# Mutating a minibinder against the viral protein TGBp1

The surface this binder covers combines one face of a helix with neighbouring loops and the edge of a strand, mixing hydrophobic and charged side chains. It belongs to TGBp1, the movement and silencing protein of Indian citrus ringspot virus. All structures and binding outcomes here are computed predictions, with no experiments behind them.

Target sequence: MDFAELLESKAFTRTRLPLSKPIVVHAVAGAGKTSLLENYARINPAARIYTPIAQQSNSLLLSPFTQSLEQADIVDEYPLSTLHPGVEYVLADPIQYLGSKDLLKPHYICPTTHRFGHSTAEFLTSLGIETYAHKPDRLTIANIFKTEPHGQVIACDLDTQQLAARHSLDYLRPCQSIGKTFKDTTILISHELNRDTLTKEIYIALTRHTNSVTILTPDAPSTSS

Starting binder, 63 residues: MKIVDFDKIETTEQVVDAFKDMSDEEVAEQFANAPSEAEYRRIGRIYAYYLIYMEKERRRRGQ

Co-folded model of the target and the binder:
Amino acid sequence: MDFAELLESKAFTRTRLPLSKPIVVHAVAGAGKTSLLENYARINPAARIYTPIAQQSNSLLLSPFTQSLEQADIVDEYPLSTLHPGVEYVLADPIQYLGSKDLLKPHYICPTTHRFGHSTAEFLTSLGIETYAHKPDRLTIANIFKTEPHGQVIACDLDTQQLAARHSLDYLRPCQSIGKTFKDTTILISHELNRDTLTKEIYIALTRHTNSVTILTPDAPSTSS
Amino acid sequence: MKIVDFDKIETTEQVVDAFKDMSDEEVAEQFANAPSEAEYRRIGRIYAYYLIYMEKERRRRGQ
Repeated sequence: MDFAELLESKAFTRTRLPLSKPIVVHAVAGAGKTSLLENYARINPAARIYTPIAQQSNSLLLSPFTQSLEQADIVDEYPLSTLHPGVEYVLADPIQYLGSKDLLKPHYICPTTHRFGHSTAEFLTSLGIETYAHKPDRLTIANIFKTEPHGQVIACDLDTQQLAARHSLDYLRPCQSIGKTFKDTTILISHELNRDTLTKEIYIALTRHTNSVTILTPDAPSTSS
Repeated sequence: MKIVDFDKIETTEQVVDAFKDMSDEEVAEQFANAPSEAEYRRIGRIYAYYLIYMEKERRRRGQ
């Protein structure tokens, strides 16, 4: 089985862009990009898959990933790497790299997440990120002064990071949460969240949960959006 | 002693109004008089926000 056959079996679909190397694969957060690569490495142990993200000290079963970008056939998180001409496939979540000059037009896409659920997918779609999901979840927007954080806290900007630090919360910055998944999260933002204020940091933070995300902001007038 | 209903605070303006005229001793009294651990933590979050906001305002005005 080649990589393209695996992509199509996992609900990745072609765009109208004619195929040329490197073949570009884009997927939303939680679409199964990591599982796809792990599955391919198991099926084809000779595959040379490179990622610049050091995950995985805890992902011992992912040892097959090569440490050599120069020998890689498949490059994950490709906006972080200089690509050589022999690369066959490159993969990323393009929203995590918004504004990067290194983003390429995709040949394959997957807008469907398996991590978070319908409420978050619909919210992301309302912000301009087309996203589909297969399960329920809970998204709540609440006032930061009235609601206590719970679950994993992610502070999306400098002001909320300082707030979390002063209050002795155990928090992550969005960049520290990449590649991590949690049951329940609380994300802190210092401003109103809409299409014009959405950032890659907020997107990363919104997409870490499997069950619920609570968005805390100082300007939230109600609990429903 | 200033009485603040922290449960009614919902805006930055209300946070500022709650603390702007308090001495350090009056702030300490708010924490000491918190009726529960949850309320103590709420006061802590709001006061931390106040301190951060006021420092930003001071820097913005060049003071």

The binder docks mainly through helix 3, with help from helix 1 and an early loop. Each trial mutates the running best, initially this starting design, and is compared with it.

## Trial 1: R to H at position 41, K to A at position 56

As a result of these mutations, predicted affinity drops sharply. On binder helix 3, R41 forms a salt bridge with target E148, and K56 with target D159. The mutant cannot be placed reliably. Mostly neutral histidine and short alanine probably forfeit both bridges, though their effects can't be separated.

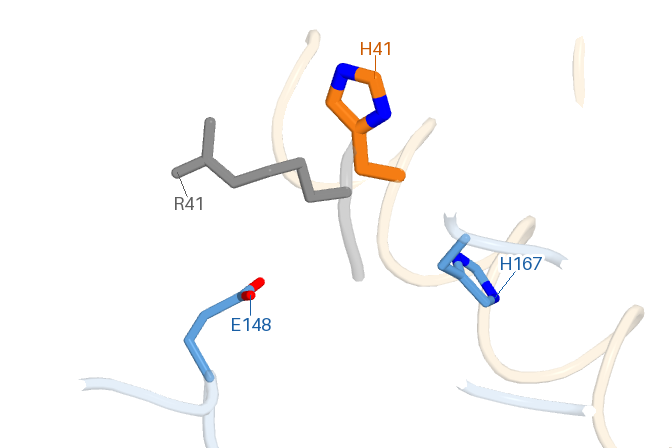
R to H at position 41 near target E148 and H167, with the old side chain gray, the new one orange and target residues blue. In every panel, a dashed line is a polar contact in that particular model; the text counts only contacts that most of the models share.

## Trial 2: T to V at position 11, Y to V at position 49

Under this variant, interaction with the target is predicted to be strongly disfavoured. Binder loop residue T11 only grazes target F145, whereas Y49 on helix 3 rests against target F145 and P218. No convincing binding mode remains. Losing the aromatic ring is the likelier cause, since valine has far less reach.

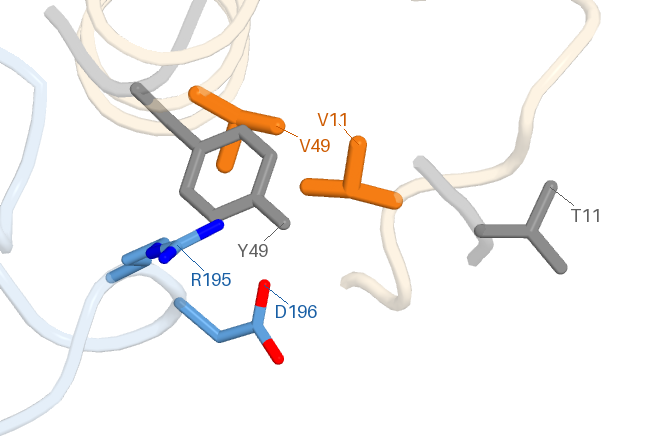
Y to V at position 49 and T to V at position 11, with the old binder laid onto the new pose and target R195 and D196 drawn.

## Trial 3: L to Q at position 51, G to R at position 62

Let's talk about this helix 3 pair. It helps predicted binding, and both mutations enter the running best. L51 lies against target R166, which Q51 only brushes, and binder A48 loses its contact with R166 too. Position 62 makes no lasting target contact before or after. The contacts don't explain the gain.

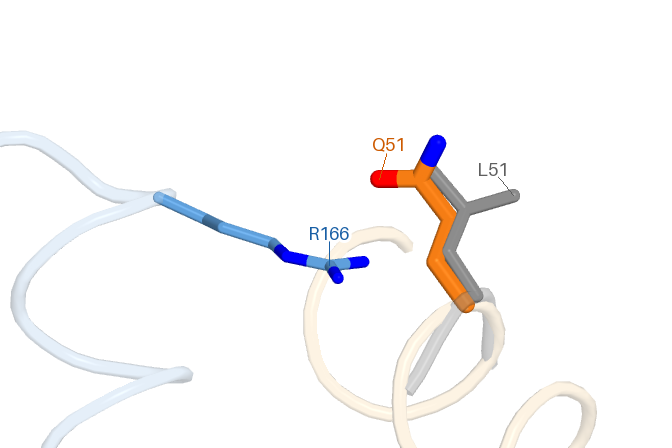
L to Q at position 51, beside target R166.

## Trial 4: T to S at position 11, G to K at position 44

So here's the deal with this variant: it is predicted to bind better, and both mutations carry forward. Position 11 stays peripheral, still skimming target F145 but no longer D219. On helix 3, G44 hardly reaches target H167, while K44 lies against it.

Binder R45 also trades packing on target E148 for a salt bridge, and gains hydrogen bonds to target H167 and the I144 backbone. Lysine plausibly fills a gap and steadies the helix, but serine may contribute too.

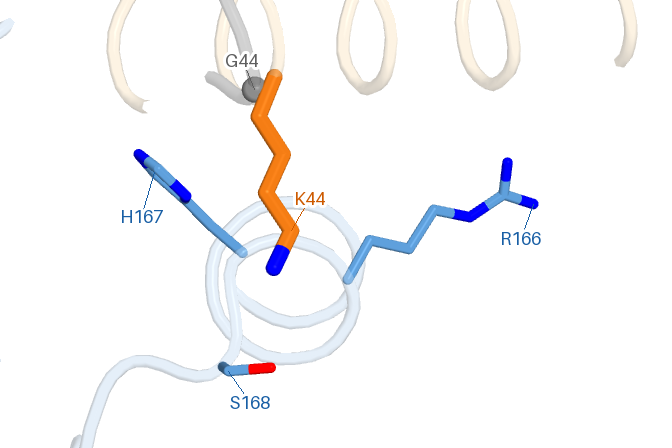
G to K at position 44, with target R166, H167 and S168.

## Trial 5: I to F at position 9, I to K at position 52

Introducing these mutations greatly lowers predicted affinity. I9 in the binder loop touches target F145, and I52 on helix 3 nestles among target Q162, L163 and R166. The mutant has no trustworthy docked structure. Lysine would bring positive charge close to R166, and phenylalanine may crowd F145; either could be responsible.

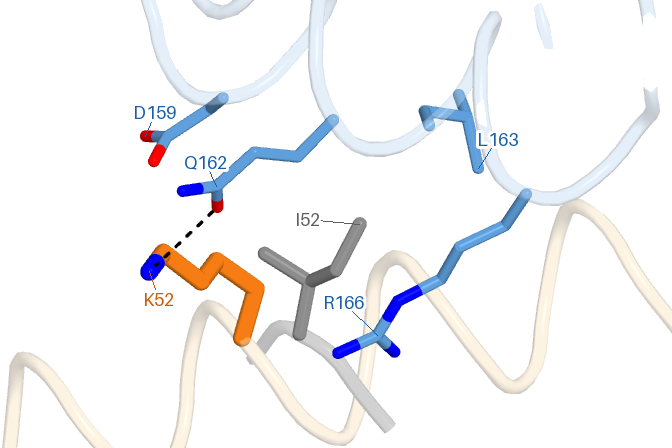
I to K at position 52, with target D159, Q162, L163 and R166.

## Trial 6: E to S at position 10

Logged E to S at position 10. Predicted affinity: improved, so S10 joins the running best. In the binder loop, E10 forms a salt bridge with target K146 and a hydrogen bond with target S222, packing against both. Serine keeps only the backbone hydrogen bond to target N143. Perhaps those exposed interactions don't repay the cost of desolvating and immobilising glutamate.

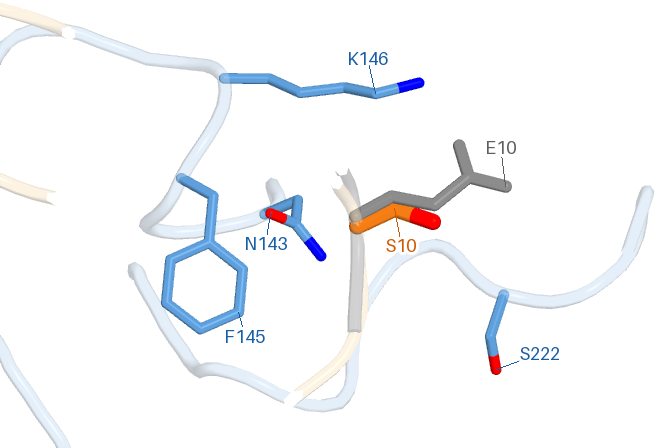
E to S at position 10, with target N143, F145, K146 and S222.

## Trial 7: E to L at position 39, I to T at position 52

As a result of these mutations, modelled affinity decreases. Position 39 on helix 3 has no stable target contact either way. T52 gives up isoleucine's packing on target Q162, L163 and R166, instead touching D159 and hydrogen-bonding to R166. Binder K44 and A48 gain backbone hydrogen bonds with target H167, but R45 lets go of it. The new polar contacts may be poor compensation, although position 39 could also matter.

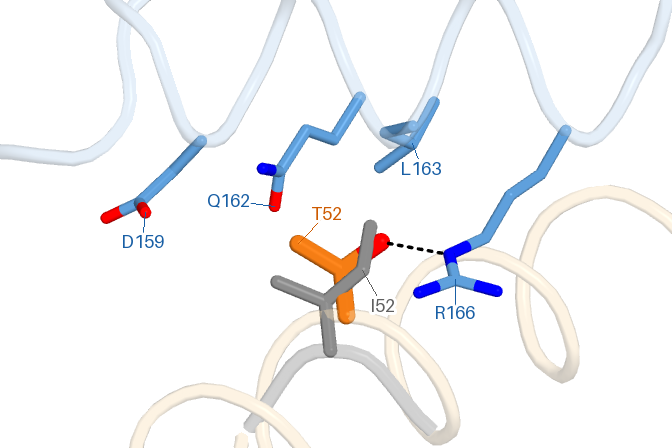
I to T at position 52, with target D159, Q162, L163 and R166.

## Trial 8: R to Q at position 42, A to L at position 48

Under this variant, the modelled interaction is probably disfavoured, so the running best stands. On helix 3, R42 hydrogen-bonds to the target backbone at K146, whereas Q42 does so at F145. A48 touches target R166 in the running best, and the larger L48 also reaches H167. Binder R45 loses its hydrogen bond to H167, possibly because leucine intrudes.

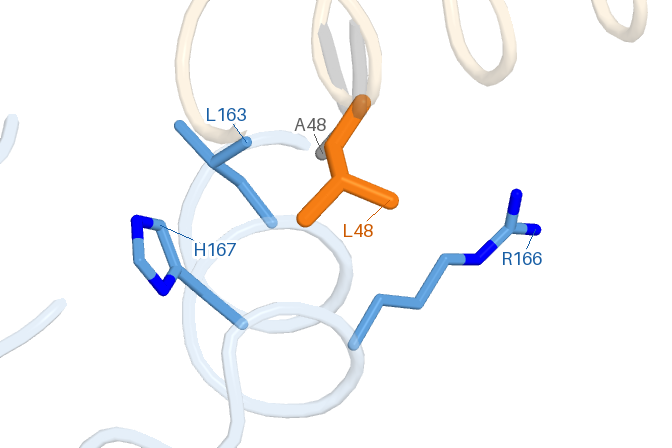
A to L at position 48, with target L163, R166 and H167.

## Trial 9: E to L at position 39

Let's talk about this mutation on its own. It badly hurts predicted binding. Neither side chain holds a target contact, yet the interface shifts. Binder I9 leaves target F145, R41 loses its bridge to target E148, and R42 its bond to the target backbone. New contacts from binder T12 to target D219 and from I52 to target D159 apparently don't compensate. The effect looks indirect, and it is unclear why the penalty is milder alongside T52.

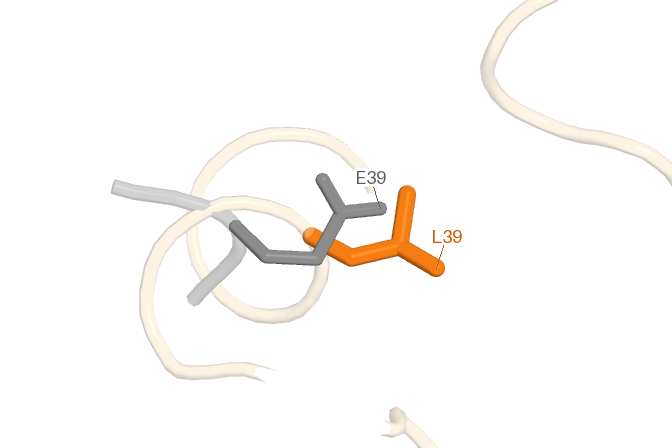
E to L at position 39, with no target residue close enough to draw.

## Trial 10: I to F at position 46, K to R at position 56

So here's the deal with this pair: predicted binding is far worse. I46 on helix 3 sits against target F145, and K56 pairs with target D159. No reliable complex emerges for the mutant. Arginine preserves the charge, so I suspect phenylalanine crowds F145, but neither mutation is tested alone.

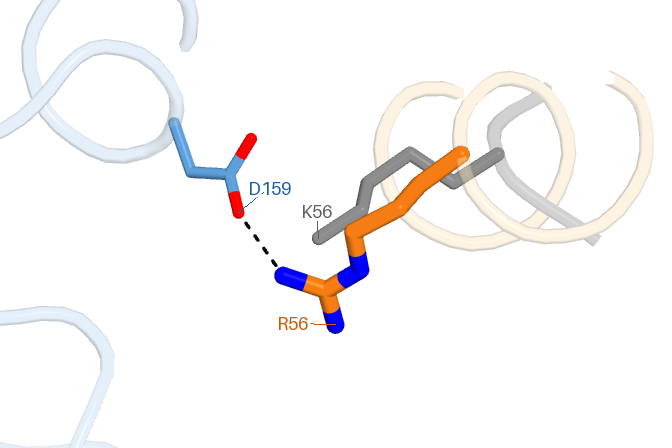
K to R at position 56, beside target D159.

## Trial 11: R to Q at position 42, I to L at position 52

Introducing these mutations lowers computed affinity steeply. Q42 again moves its hydrogen bond from the backbone of target K146 to that of F145, while L52 touches the same residues as isoleucine. Binder R45, however, loses its salt bridge to target E148 and its hydrogen bonds to the I144 and T147 backbone. That disruption may explain the drop.

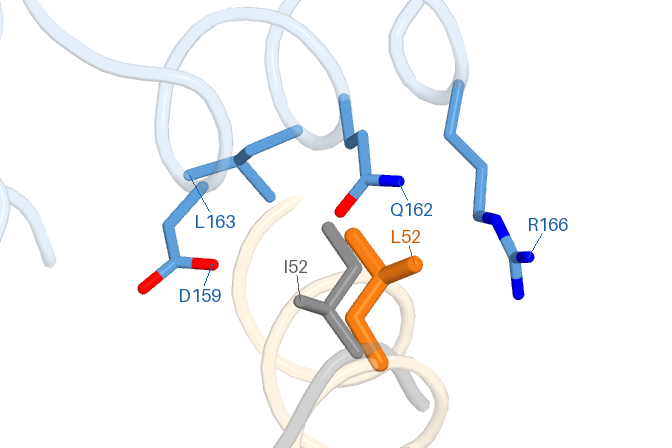
I to L at position 52, with target D159, Q162, L163 and R166.

## Trial 12: K to E at position 44, I to E at position 52

Logged both glutamate mutations. Predicted affinity: much worse. K44 lies against target H167 and hydrogen-bonds to S168, while I52 covers the target helix around L163. The mutant's placement is too uncertain to read contacts from. Burying a charge against L163 would be costly, and E44 may not replace lysine's contacts.

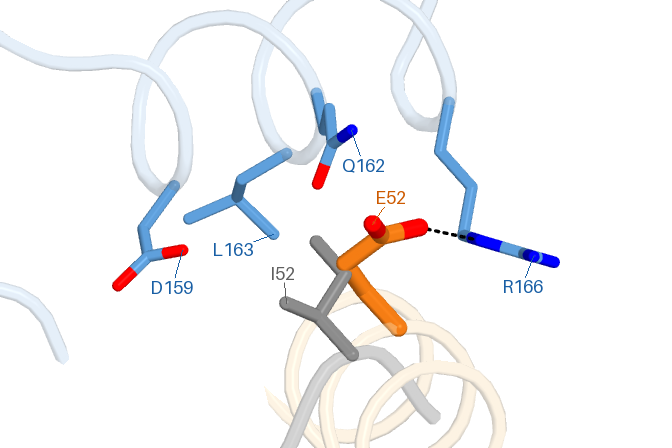
I to E at position 52, with target D159, Q162, L163 and R166.

## Trial 13: S to D at position 10, I to L at position 52

As a result of these mutations, expected affinity decreases. D10 restores the salt bridge to target K146, and L52 keeps isoleucine's partners. Binder R45 loses its bridge to target E148 and its hydrogen bonds to H167 and the T147 backbone. Both L52 variants disturb R45, suggesting that side-chain shape at 52 affects how the helix sits, though each carries a second mutation.

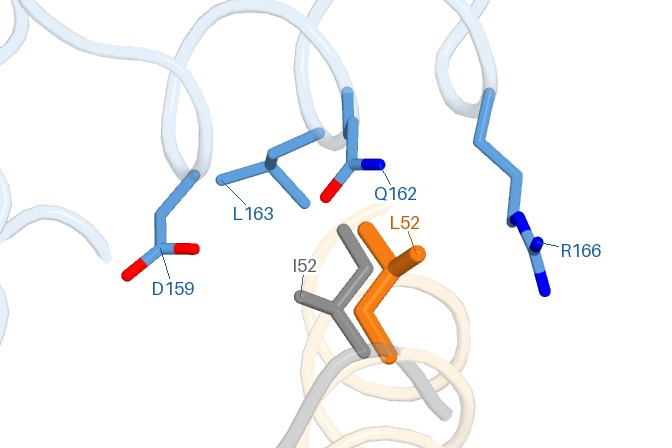
I to L at position 52, among target D159, Q162, L163 and R166.

## Trial 14: I to T at position 52

Under this single mutation, interaction is predicted to be disfavoured. T52 touches target D159 and Q162 and hydrogen-bonds to R166, but no longer reaches L163. Despite some new contacts elsewhere, binder R42 loses its bond to the target backbone, and R45 its polar links to target E148 and H167. Threonine branches like isoleucine, so its smaller size and polarity are the likely problem.

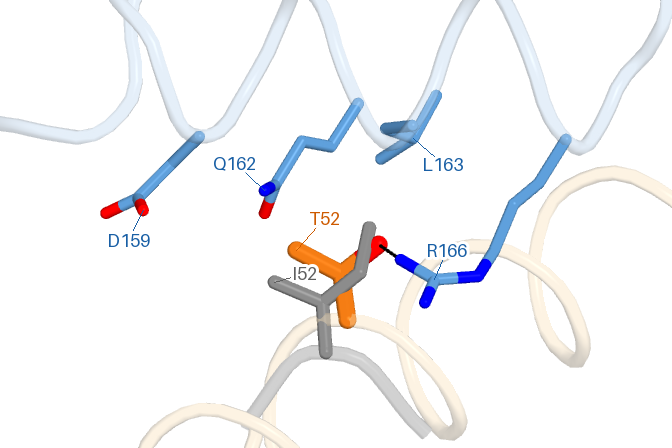
I to T at position 52, among target D159, Q162, L163 and R166.

## The overall best and what this target wants

The best design comes from trial 6 and is predicted to bind far better than the start, with a confidently modelled interface. It carries S10, S11, K44, Q51 and R62.

Final sequence: MKIVDFDKISSTEQVVDAFKDMSDEEVAEQFANAPSEAEYRRIKRIYAYYQIYMEKERRRRRQ

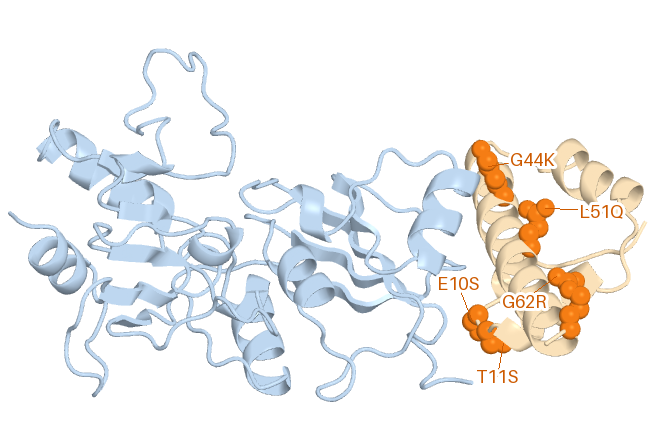
The final complex, with the target pale blue, the binder pale orange and side chains that differ from the start as orange spheres.

The predictions favour two hydrophobic anchors. Binder I9, V15, I46 and aromatic Y49 gather around target F145, while isoleucine at 52 fits against target Q162, L163 and R166.

Around these, they favour long, positive binder side chains: R41 and R45 for target E148, K56 for D159, and K44 for H167 and S168. R42 and R45 also grip the target loop's backbone, and acidic binder E55 pairs with target R166. At position 10, small, neutral serine is preferred to glutamate.

The predictions argue against leucine at 39 and threonine at 52. With less certainty, because the mutations come in pairs, they also discourage charge or leucine at 52, extra bulk at 9 or 46, a small residue at 49, and replacing the basic residues that meet the target. An added contact seems to be worth little if R45 loses its network along the way.